The binder covers a largely helical surface of gacHH, a Rho GTPase-activating protein from Dictyostelium discoideum. The helices expose a mix of hydrophobic and polar side chains, and the adjoining loops carry several charged ones. All structures and binding outcomes here are computed predictions, and none comes from an assay.

Target sequence: SNKESLPFRRDVIEKVINHLRENSLDTEGIFRLSGNMESVRGIVKSFAHGEPNLSFEVHNISNALKHYLRSLDPPLIPYEFFLMLLDARKNEDAETIRNIFWKIPSDNRVVLTLLVDLMVKISENSNVNKMNSKNLSIVFGPTILKPRTPTLDRMALMTETQLQCGIIQTFIEDFHYIF

Starting antibody Fv: VH: EVQLVESGGDLVQPGGSLRLSCAASGFTFSSYWMNWVRQAPGKGLEWVSFISSDSSTIYYADSVKGRFTISRDNAKKSLYLQMTSLRAEDTAVYYCARDDWEYFDLWGQGTLVTVSS VL: EIVMTQSPATLSVSPGERATLSCRASQSVGSNLAWYQQKPGQAPRRLIYGASTRATGIPARFSGSGSGTEFTLTISSLQSEDFAIYYCQQYYDWPPTFGGGTKVEIK

Predicted structure:
Amino acid sequence: SNKESLPFRRDVIEKVINHLRENSLDTEGIFRLSGNMESVRGIVKSFAHGEPNLSFEVHNISNALKHYLRSLDPPLIPYEFFLMLLDARKNEDAETIRNIFWKIPSDNRVVLTLLVDLMVKISENSNVNKMNSKNLSIVFGPTILKPRTPTLDRMALMTETQLQCGIIQTFIEDFHYIF
Amino acid sequence: EVQLVESGGDLVQPGGSLRLSCAASGFTFSSYWMNWVRQAPGKGLEWVSFISSDSSTIYYADSVKGRFTISRDNAKKSLYLQMTSLRAEDTAVYYCARDDWEYFDLWGQGTLVTVSS
Amino acid sequence: EIVMTQSPATLSVSPGERATLSCRASQSVGSNLAWYQQKPGQAPRRLIYGASTRATGIPARFSGSGSGTEFTLTISSLQSEDFAIYYCQQYYDWPPTFGGGTKVEIK
């Protein structure tokens, strides 16, 4: 449900990402495979309260991170950057994407950098974990990049989704240029 | 037994609508990305649509954008394809396919959609 | 989108003989290539993924090779159950696309 929003907690997200960096790079289907829904819900609550509980199987933790990021309002990439990033992606303009990234508030930039770095590390080991940049972009596109007002136009939504995924893929593939 | 079973194929007039269903059993449906793939009589395979495990990412082939809607119900272990504004070229057997390593490791037996003028 | 071209369209081969099927991609897909077998009236089944890895349960007579833009499926000694249509599919980029198929039939 998108009815409940959660607070942005930089310190929590950093701990979760560092945990995944240490424990998930060899995990097949990480971020793609589901976890136990009841466990995932409990873990998300621990994130929201500022005391992350990481004593769970790694798929539950990765799914909890996805769910937590999806529930942030405002999202990890604040709403005002949504249309600018989509336009830059539509024009295949990585320099503009880089310029926009550096205008994002510093706490959000740090977390986004850590998250995309994790995705780069996972994709570099995709022969083991089976999660390349395309697979990761499918997971994270709509998760971290959202419009303030969701469109009801089905054609516009399809275009937005493709561009959202494309931006994440650009972040991963051009990481050293953009970040 | 691990399987996918499609249903809902029928004869419809051009411009009509039809809803296809795919029932999954024998595996954790909610963990898998799912696809629809179609095959016109005597022709090759054409990918139609994709949906991620939590429905957050959806893609369509250009030939069906704006007319078809993919959805899933993980509690019911079911995949759906709502088709509208059907055309003669949509005539095909429609397969639901389980996505594994981005290739299709499990296929249903298909359901025939015939769109006749 | 990436166009996959299979050749020949039809391959006539005697039982026990070797069949060689070709698949070409319009741009590099690395090793993101799968092969499927389809018999009349049946759904496709997975044979090869990652260009060269046999799916579980697929006999050793099936082998895949290639990378980039050119790929080959080889059936080293055709059995009666191998007469079917074979499709390649790239999964490198969206949309996933299939070749037009090669029908392997008895000579």

Numbering runs sequentially along each chain and follows no antibody scheme. Binder residues are marked heavy or light, and all others belong to the target. Each trial mutates the parent, meaning the best design so far.

## Trial 1

The mutations are aspartate in place of heavy Ser53, valine in place of heavy Thr57 and glycine in place of heavy Asp99. The starting design has no reliable pose, so its contacts are unknown. The predicted effect on binding is favorable, and this becomes the parent.

Heavy Val57, in CDR-H2, settles against Ile138, Pro142, Thr161 and Cys165. Heavy Asp53 grazes Arg32, Ser34 and Lys66, and heavy Gly99 grazes Arg32. Trading threonine's hydroxyl for a methyl plausibly suits the mostly nonpolar patch, though valine is not tested alone.

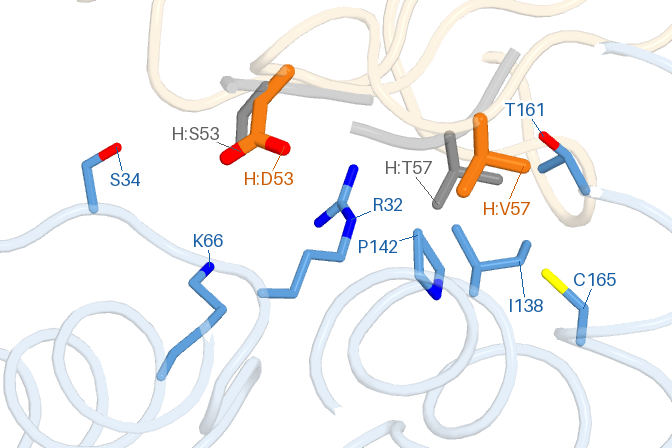
Valine in place of heavy Thr57 and aspartate in place of heavy Ser53 near Ile138, Pro142 and Arg32, with old side chains gray, new ones orange and target residues blue. Dashes in these pictures mark polar contacts in a single prediction; the text counts only contacts that most of the models share.

## Trial 2

This trial puts serine in place of heavy Asp53, threonine in place of heavy Val57 and tyrosine in place of heavy Trp101, which rests on Lys134. Relative to the parent, the modelled interaction is weaker. The variant cannot be placed reliably, so contacts offer no explanation.

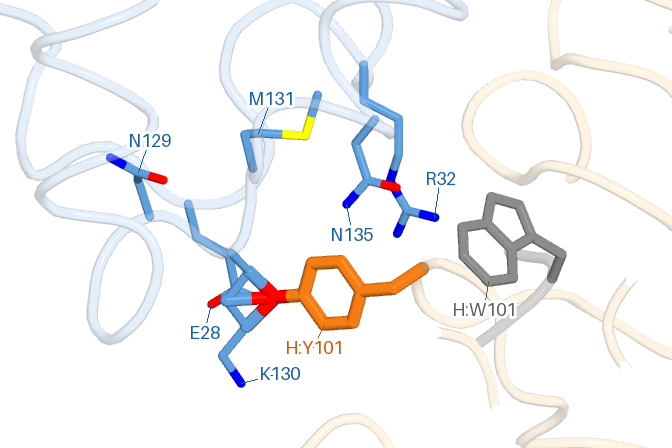
Tyrosine in place of heavy Trp101 near Glu28, Arg32 and Lys130, with the old binder laid onto the new pose.

## Trial 3

Threonine in place of heavy Val57 now accompanies histidine in place of heavy Asp100 and serine in place of heavy Glu102. These CDR-H3 acids form a salt bridge with Arg32 and a hydrogen bond to Asn135, respectively. Predicted affinity decreases. No dependable pose emerges, and losing either acid or the valine could be responsible.

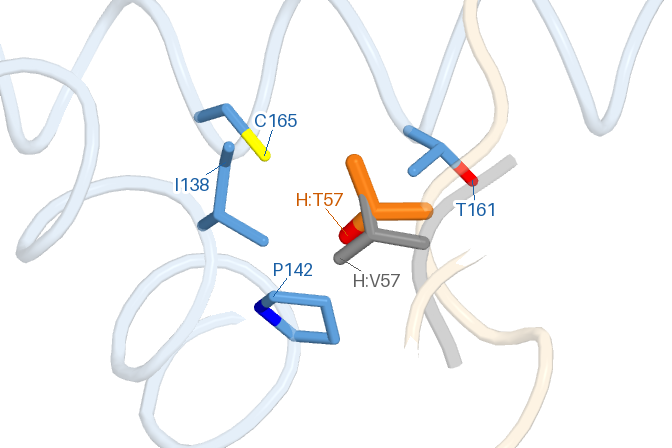
Threonine in place of heavy Val57 beside Ile138, Pro142, Thr161 and Cys165.

## Trial 4

Serine in place of heavy Asp53 and threonine in place of heavy Val57 join tryptophan in place of heavy Tyr59, which lies against Gln162. The computed call is unfavorable. With the pose uncertain, any cost of the larger ring cannot be separated from the two reversions.

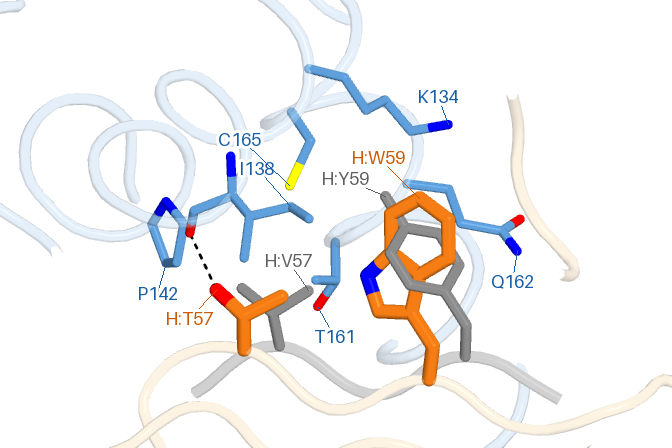
Threonine in place of heavy Val57 and tryptophan in place of heavy Tyr59 near Ile138 and Gln162.

## Trial 5

The mutations are serine in place of heavy Asp53, aspartate in place of heavy Ser55, which has no lasting contact, and tyrosine in place of heavy Val57 on the nonpolar patch. The interaction is predicted to weaken, again without a settled pose. Every variant that removes the valine shares this result, suggesting that the patch prefers a compact hydrophobe to a polar or bulky group.

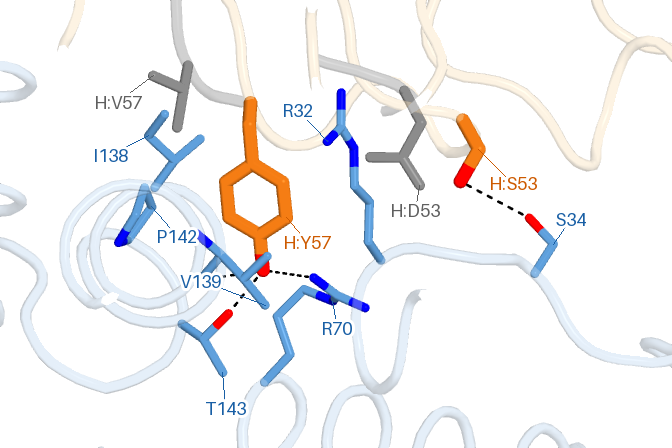
Tyrosine in place of heavy Val57 and serine in place of heavy Asp53 near Arg32, Ile138 and Pro142.

## Trial 6

The heavy chain takes threonine in place of heavy Ser31, aspartate in place of heavy Gly99 and glutamate in place of heavy Asp100. The old residues respectively hydrogen-bond to Ser34, graze Arg32 and form a salt bridge with it. Alongside come arginine in place of light Gly30, which lacks a partner, and aspartate in place of light Asn32, which brushes Asn132. Predicted affinity increases greatly, and all five are carried forward.

Heavy Asp99 takes over the Arg32 salt bridge, and both it and heavy Glu100 make backbone hydrogen bonds with that arginine. Light Asp32 hydrogen-bonds to Asn132, while heavy Trp101 moves from Lys134 onto Glu28, Gly29 and Arg32. Heavy Thr31 only skims Ser34, and light Arg30 stays free. A fuller grip on the Arg32 loop is a likely reason, though no single mutation can be credited.

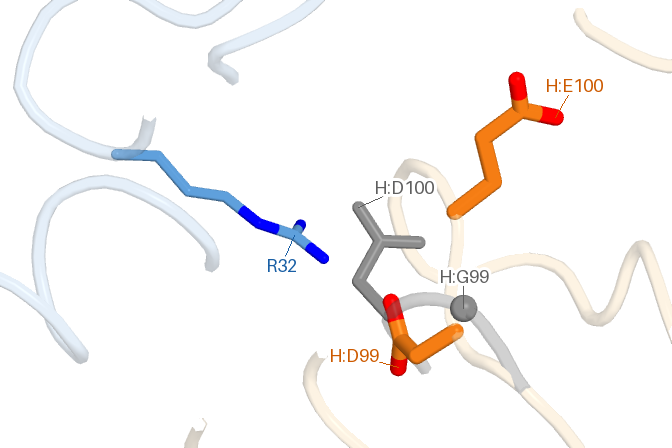
Glutamate in place of heavy Asp100 and aspartate in place of heavy Gly99 beside Arg32, with the old binder laid onto the new pose.

## Trial 7

Tryptophan in place of heavy Phe50, which sits on Ile138, comes with glycine in place of the unengaged light Arg30. The predicted effect is unfavorable. The tryptophan still meets Ile138, but heavy Trp33 leaves Val139 and heavy Glu102 loses its bond to the Asn135 backbone. The larger ring may displace its neighbours, although losing the arginine could also matter.

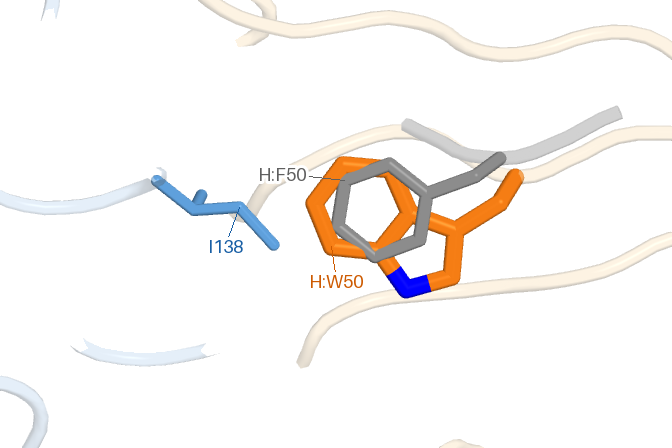
Tryptophan in place of heavy Phe50 beside Ile138.

## Trial 8

Histidine goes in place of light Ala34, which makes no regular target contact. The modelled interaction is neither stronger nor weaker, and the parent stays. Histidine also misses the target, but CDR-H3 rearranges: the Arg32 salt bridge goes, while heavy Trp101 gains backbone hydrogen bonds with Lys134 and Asn135. Gains and losses may cancel.

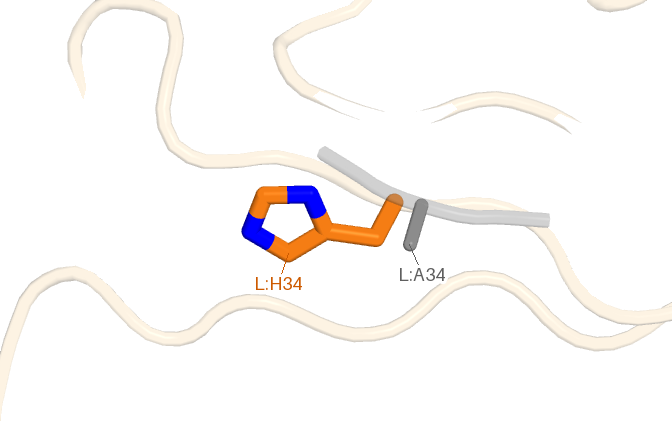
Histidine in place of light Ala34, with no target residue close enough to draw.

## Trial 9

This trial puts phenylalanine in place of heavy Asp54, glycine in place of heavy Ser55 and aspartate in place of light Gly50. Only heavy Asp54 reaches the target, brushing Arg70. Computed affinity falls below the parent's.

Light Asp50 forms a salt bridge with Lys130, and heavy Glu102 trades its Asn135 backbone bond for a bridge to Lys134. Neither new heavy residue finds a partner. Replacing an acid near Arg70 with an unused hydrophobic ring may outweigh the added charge pairs.

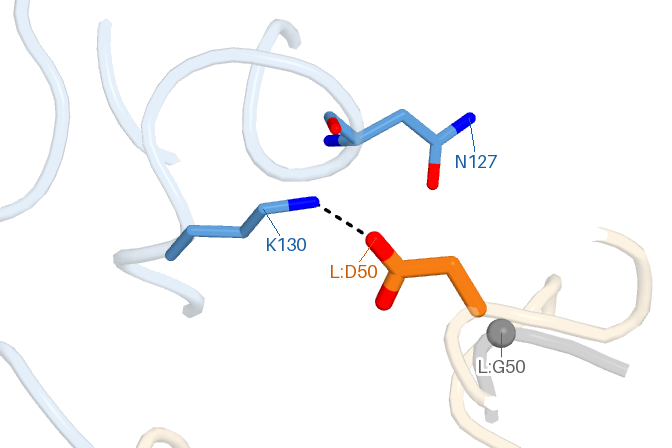
Aspartate in place of light Gly50 near Asn127 and Lys130.

## Trial 10

Serine in place of heavy Asp54, next to Arg70, is paired with glycine in place of heavy Ser55. The computed call is neutral, and neither is kept. Both new residues stay clear of the target. The acid thus looks dispensable and the glycine tolerable, pointing to the phenylalanine or light Asp50 as the previous trial's problem.

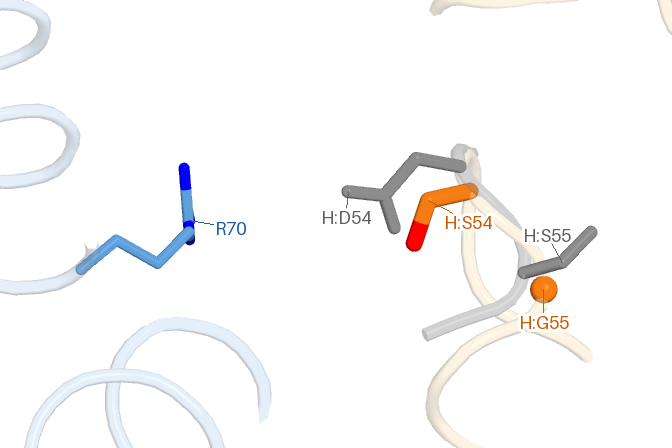
Serine in place of heavy Asp54 and glycine in place of heavy Ser55 near Arg70.

## Trial 11

The mutations are aspartate in place of heavy Glu102, alanine in place of heavy Tyr103 and tryptophan in place of light Tyr91. The glutamate hydrogen-bonds to Asn132 and Asn135 and leans on Lys134. Heavy Tyr103 has no stable contact, and light Tyr91 skims Asn132 and Lys134. The predicted interaction is much stronger, making this the parent.

Heavy Asp102 keeps bonds to both asparagines and adds a salt bridge with Lys134. Light Trp91 lies against the same lysine and makes a backbone hydrogen bond with it. Lysine offers a charged tip and a nonpolar stem, so a short acid and a broad ring probably complement it together, outweighing some lost contact with Arg32.

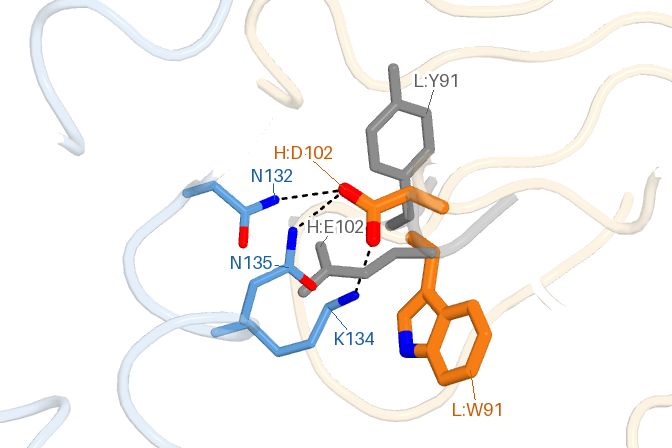
Aspartate in place of heavy Glu102 and tryptophan in place of light Tyr91 around Asn132, Lys134 and Asn135.

## Trial 12

Aspartate goes in place of both heavy Gly66, a framework residue grazing Met155, and the unengaged light Gly50. Predicted affinity roughly matches the parent's, so both are dropped. Heavy Asp66 gains a backbone hydrogen bond with Arg154 and rests on Met155, and light Asp50 again pairs with Lys130. Heavy Ile58 loses its backbone bond with Gln162. The added polar contacts may only repay the cost of shedding water.

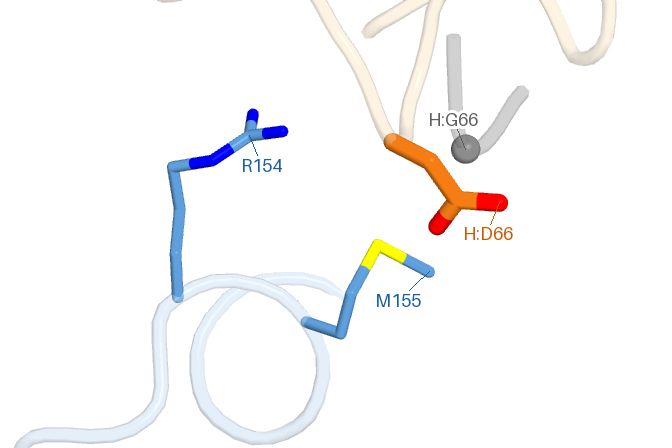
Aspartate in place of heavy Gly66 near Arg154 and Met155.

## Trial 13

Lysine goes in place of light Arg30, which just reaches Ser123. The predicted effect is neutral, and arginine stays. Lysine makes no persistent contact, consistent with a peripheral position that accepts either basic residue.

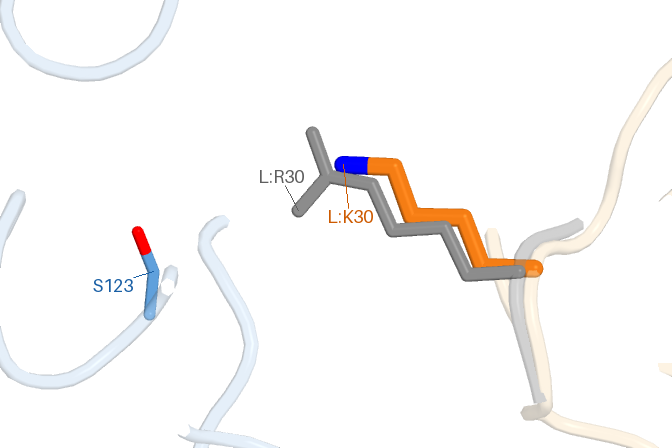
Lysine in place of light Arg30 near Ser123.

## Trial 14

This trial puts asparagine in place of heavy Trp33 and phenylalanine in place of heavy Trp101. The first tryptophan spans Arg32, Asn135 and Ile138, and the second covers Glu28, Gly29, Leu33 and Lys130. The modelled interaction is far weaker than the parent's.

Phenylalanine keeps those loop contacts, but heavy Asn33 merely brushes Arg32. Heavy Asp99 loses its salt bridge, and heavy Asp102 its bonds to both asparagines. Heavy Trp33 is the likelier loss, since its ring may both fill the interface and brace these polar contacts, but neither mutation is isolated.

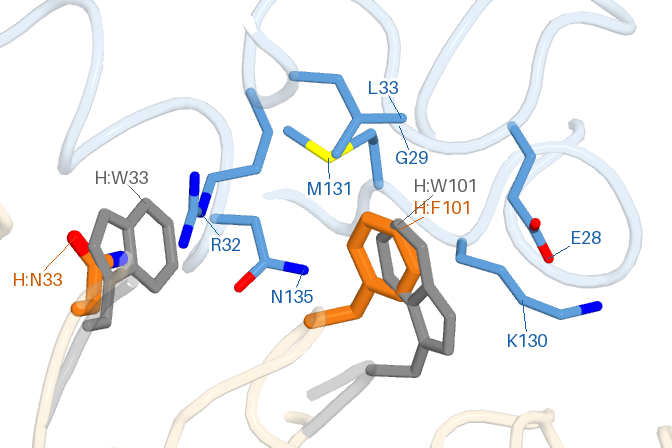
Phenylalanine in place of heavy Trp101 and asparagine in place of heavy Trp33 near Glu28, Arg32, Lys130 and Asn135.

## Trial 15

Histidine in place of heavy Asn35 comes with lysine in place of heavy Arg98. Neither old residue holds the target. Predicted affinity increases, and both mutations are carried forward.

The new residues also lack direct contacts. Elsewhere, heavy Ser56 meets Pro142 and light Trp91 reaches Ile138, while heavy Ile58 loses its Gln162 bond. An indirect adjustment of the loops is possible, but the contacts do not establish the cause.

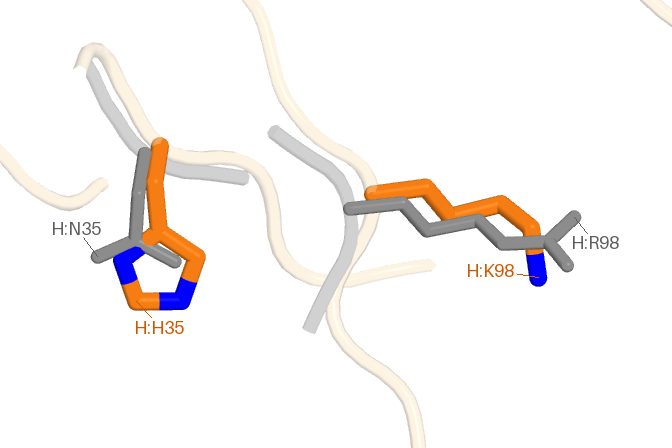
Histidine in place of heavy Asn35 and lysine in place of heavy Arg98, with no target residue close enough to draw.

## Trial 16

Aspartate in place of heavy Gly66, at the edge of Met155, is now tried alone. The computed call is neutral, and the parent stands. Aspartate also only grazes Met155, and so seems to add little. Hydrogen bonds from heavy Asp102 to Asn132 and from light Asp93 to Gln169 disappear without evident cost.

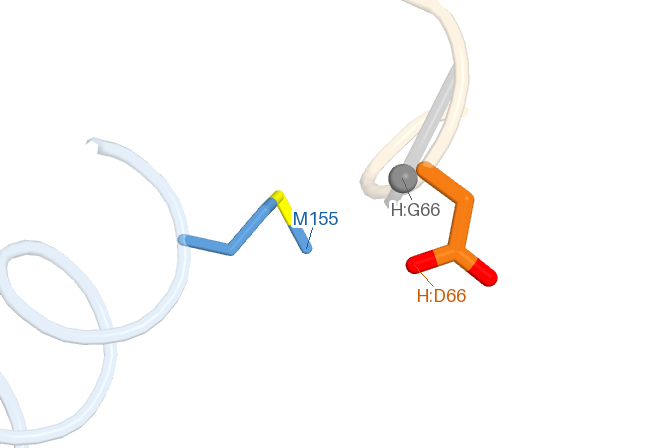
Aspartate in place of heavy Gly66 beside Met155.

## Trial 17

Tyrosine goes in place of light Gly50, which has no lasting contact. The predicted interaction is about as strong as the parent's, so glycine remains. The ring lies on Lys130 and hydrogen-bonds to its backbone, but heavy Asp99 loses its Arg32 salt bridge, perhaps offsetting the gain.

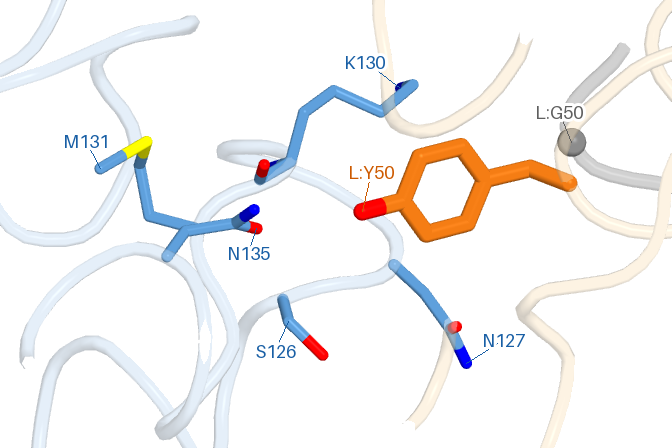
Tyrosine in place of light Gly50 near Asn127, Lys130 and Met131.

## The resulting design

The best design comes from trial 15 and combines the mutations retained from trials 1, 6, 11 and 15. It has a confidently modelled interface and is predicted to bind far better than the start.

Final sequence: VH: EVQLVESGGDLVQPGGSLRLSCAASGFTFSTYWMHWVRQAPGKGLEWVSFISDDSSVIYYADSVKGRFTISRDNAKKSLYLQMTSLRAEDTAVYYCAKDEWDAFDLWGQGTLVTVSS VL: EIVMTQSPATLSVSPGERATLSCRASQSVRSDLAWYQQKPGQAPRRLIYGASTRATGIPARFSGSGSGTEFTLTISSLQSEDFAIYYCQQWYDWPPTFGGGTKVEIK

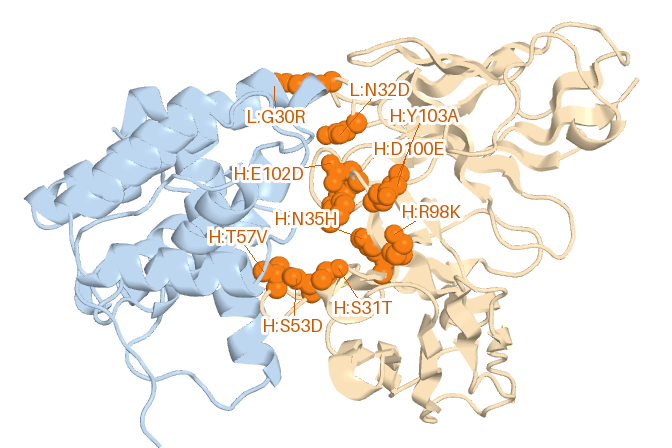
The whole final complex, with the target pale blue, the binder pale orange and side chains that differ from the start as orange spheres.

The predictions favor hydrophobic cover around Ile138 and Pro142: a compact valine at heavy 57, flanked by the rings of heavy Trp33, heavy Phe50 and light Trp94. At Lys134 they favor a short acid at heavy 102 together with tryptophan at light 91. That acid also bonds to Asn132 and Asn135, with light Asp32 sharing Asn132. The Arg32 loop is met by an acid at heavy 99 and an aromatic at heavy 101, although the salt bridge can be traded for other contacts. Heavy His35 and heavy Lys98 are best kept as a pair.

The predictions argue against threonine or tyrosine at heavy 57, a small residue at heavy 33, a larger ring at heavy 50 and phenylalanine at heavy 54, though each is tested only alongside other mutations. Extra contacts with Lys130, Arg154 or Met155 from light 50 or heavy 66 bring no predicted gain, so the fit around Arg32, Lys134 and Ile138 takes priority.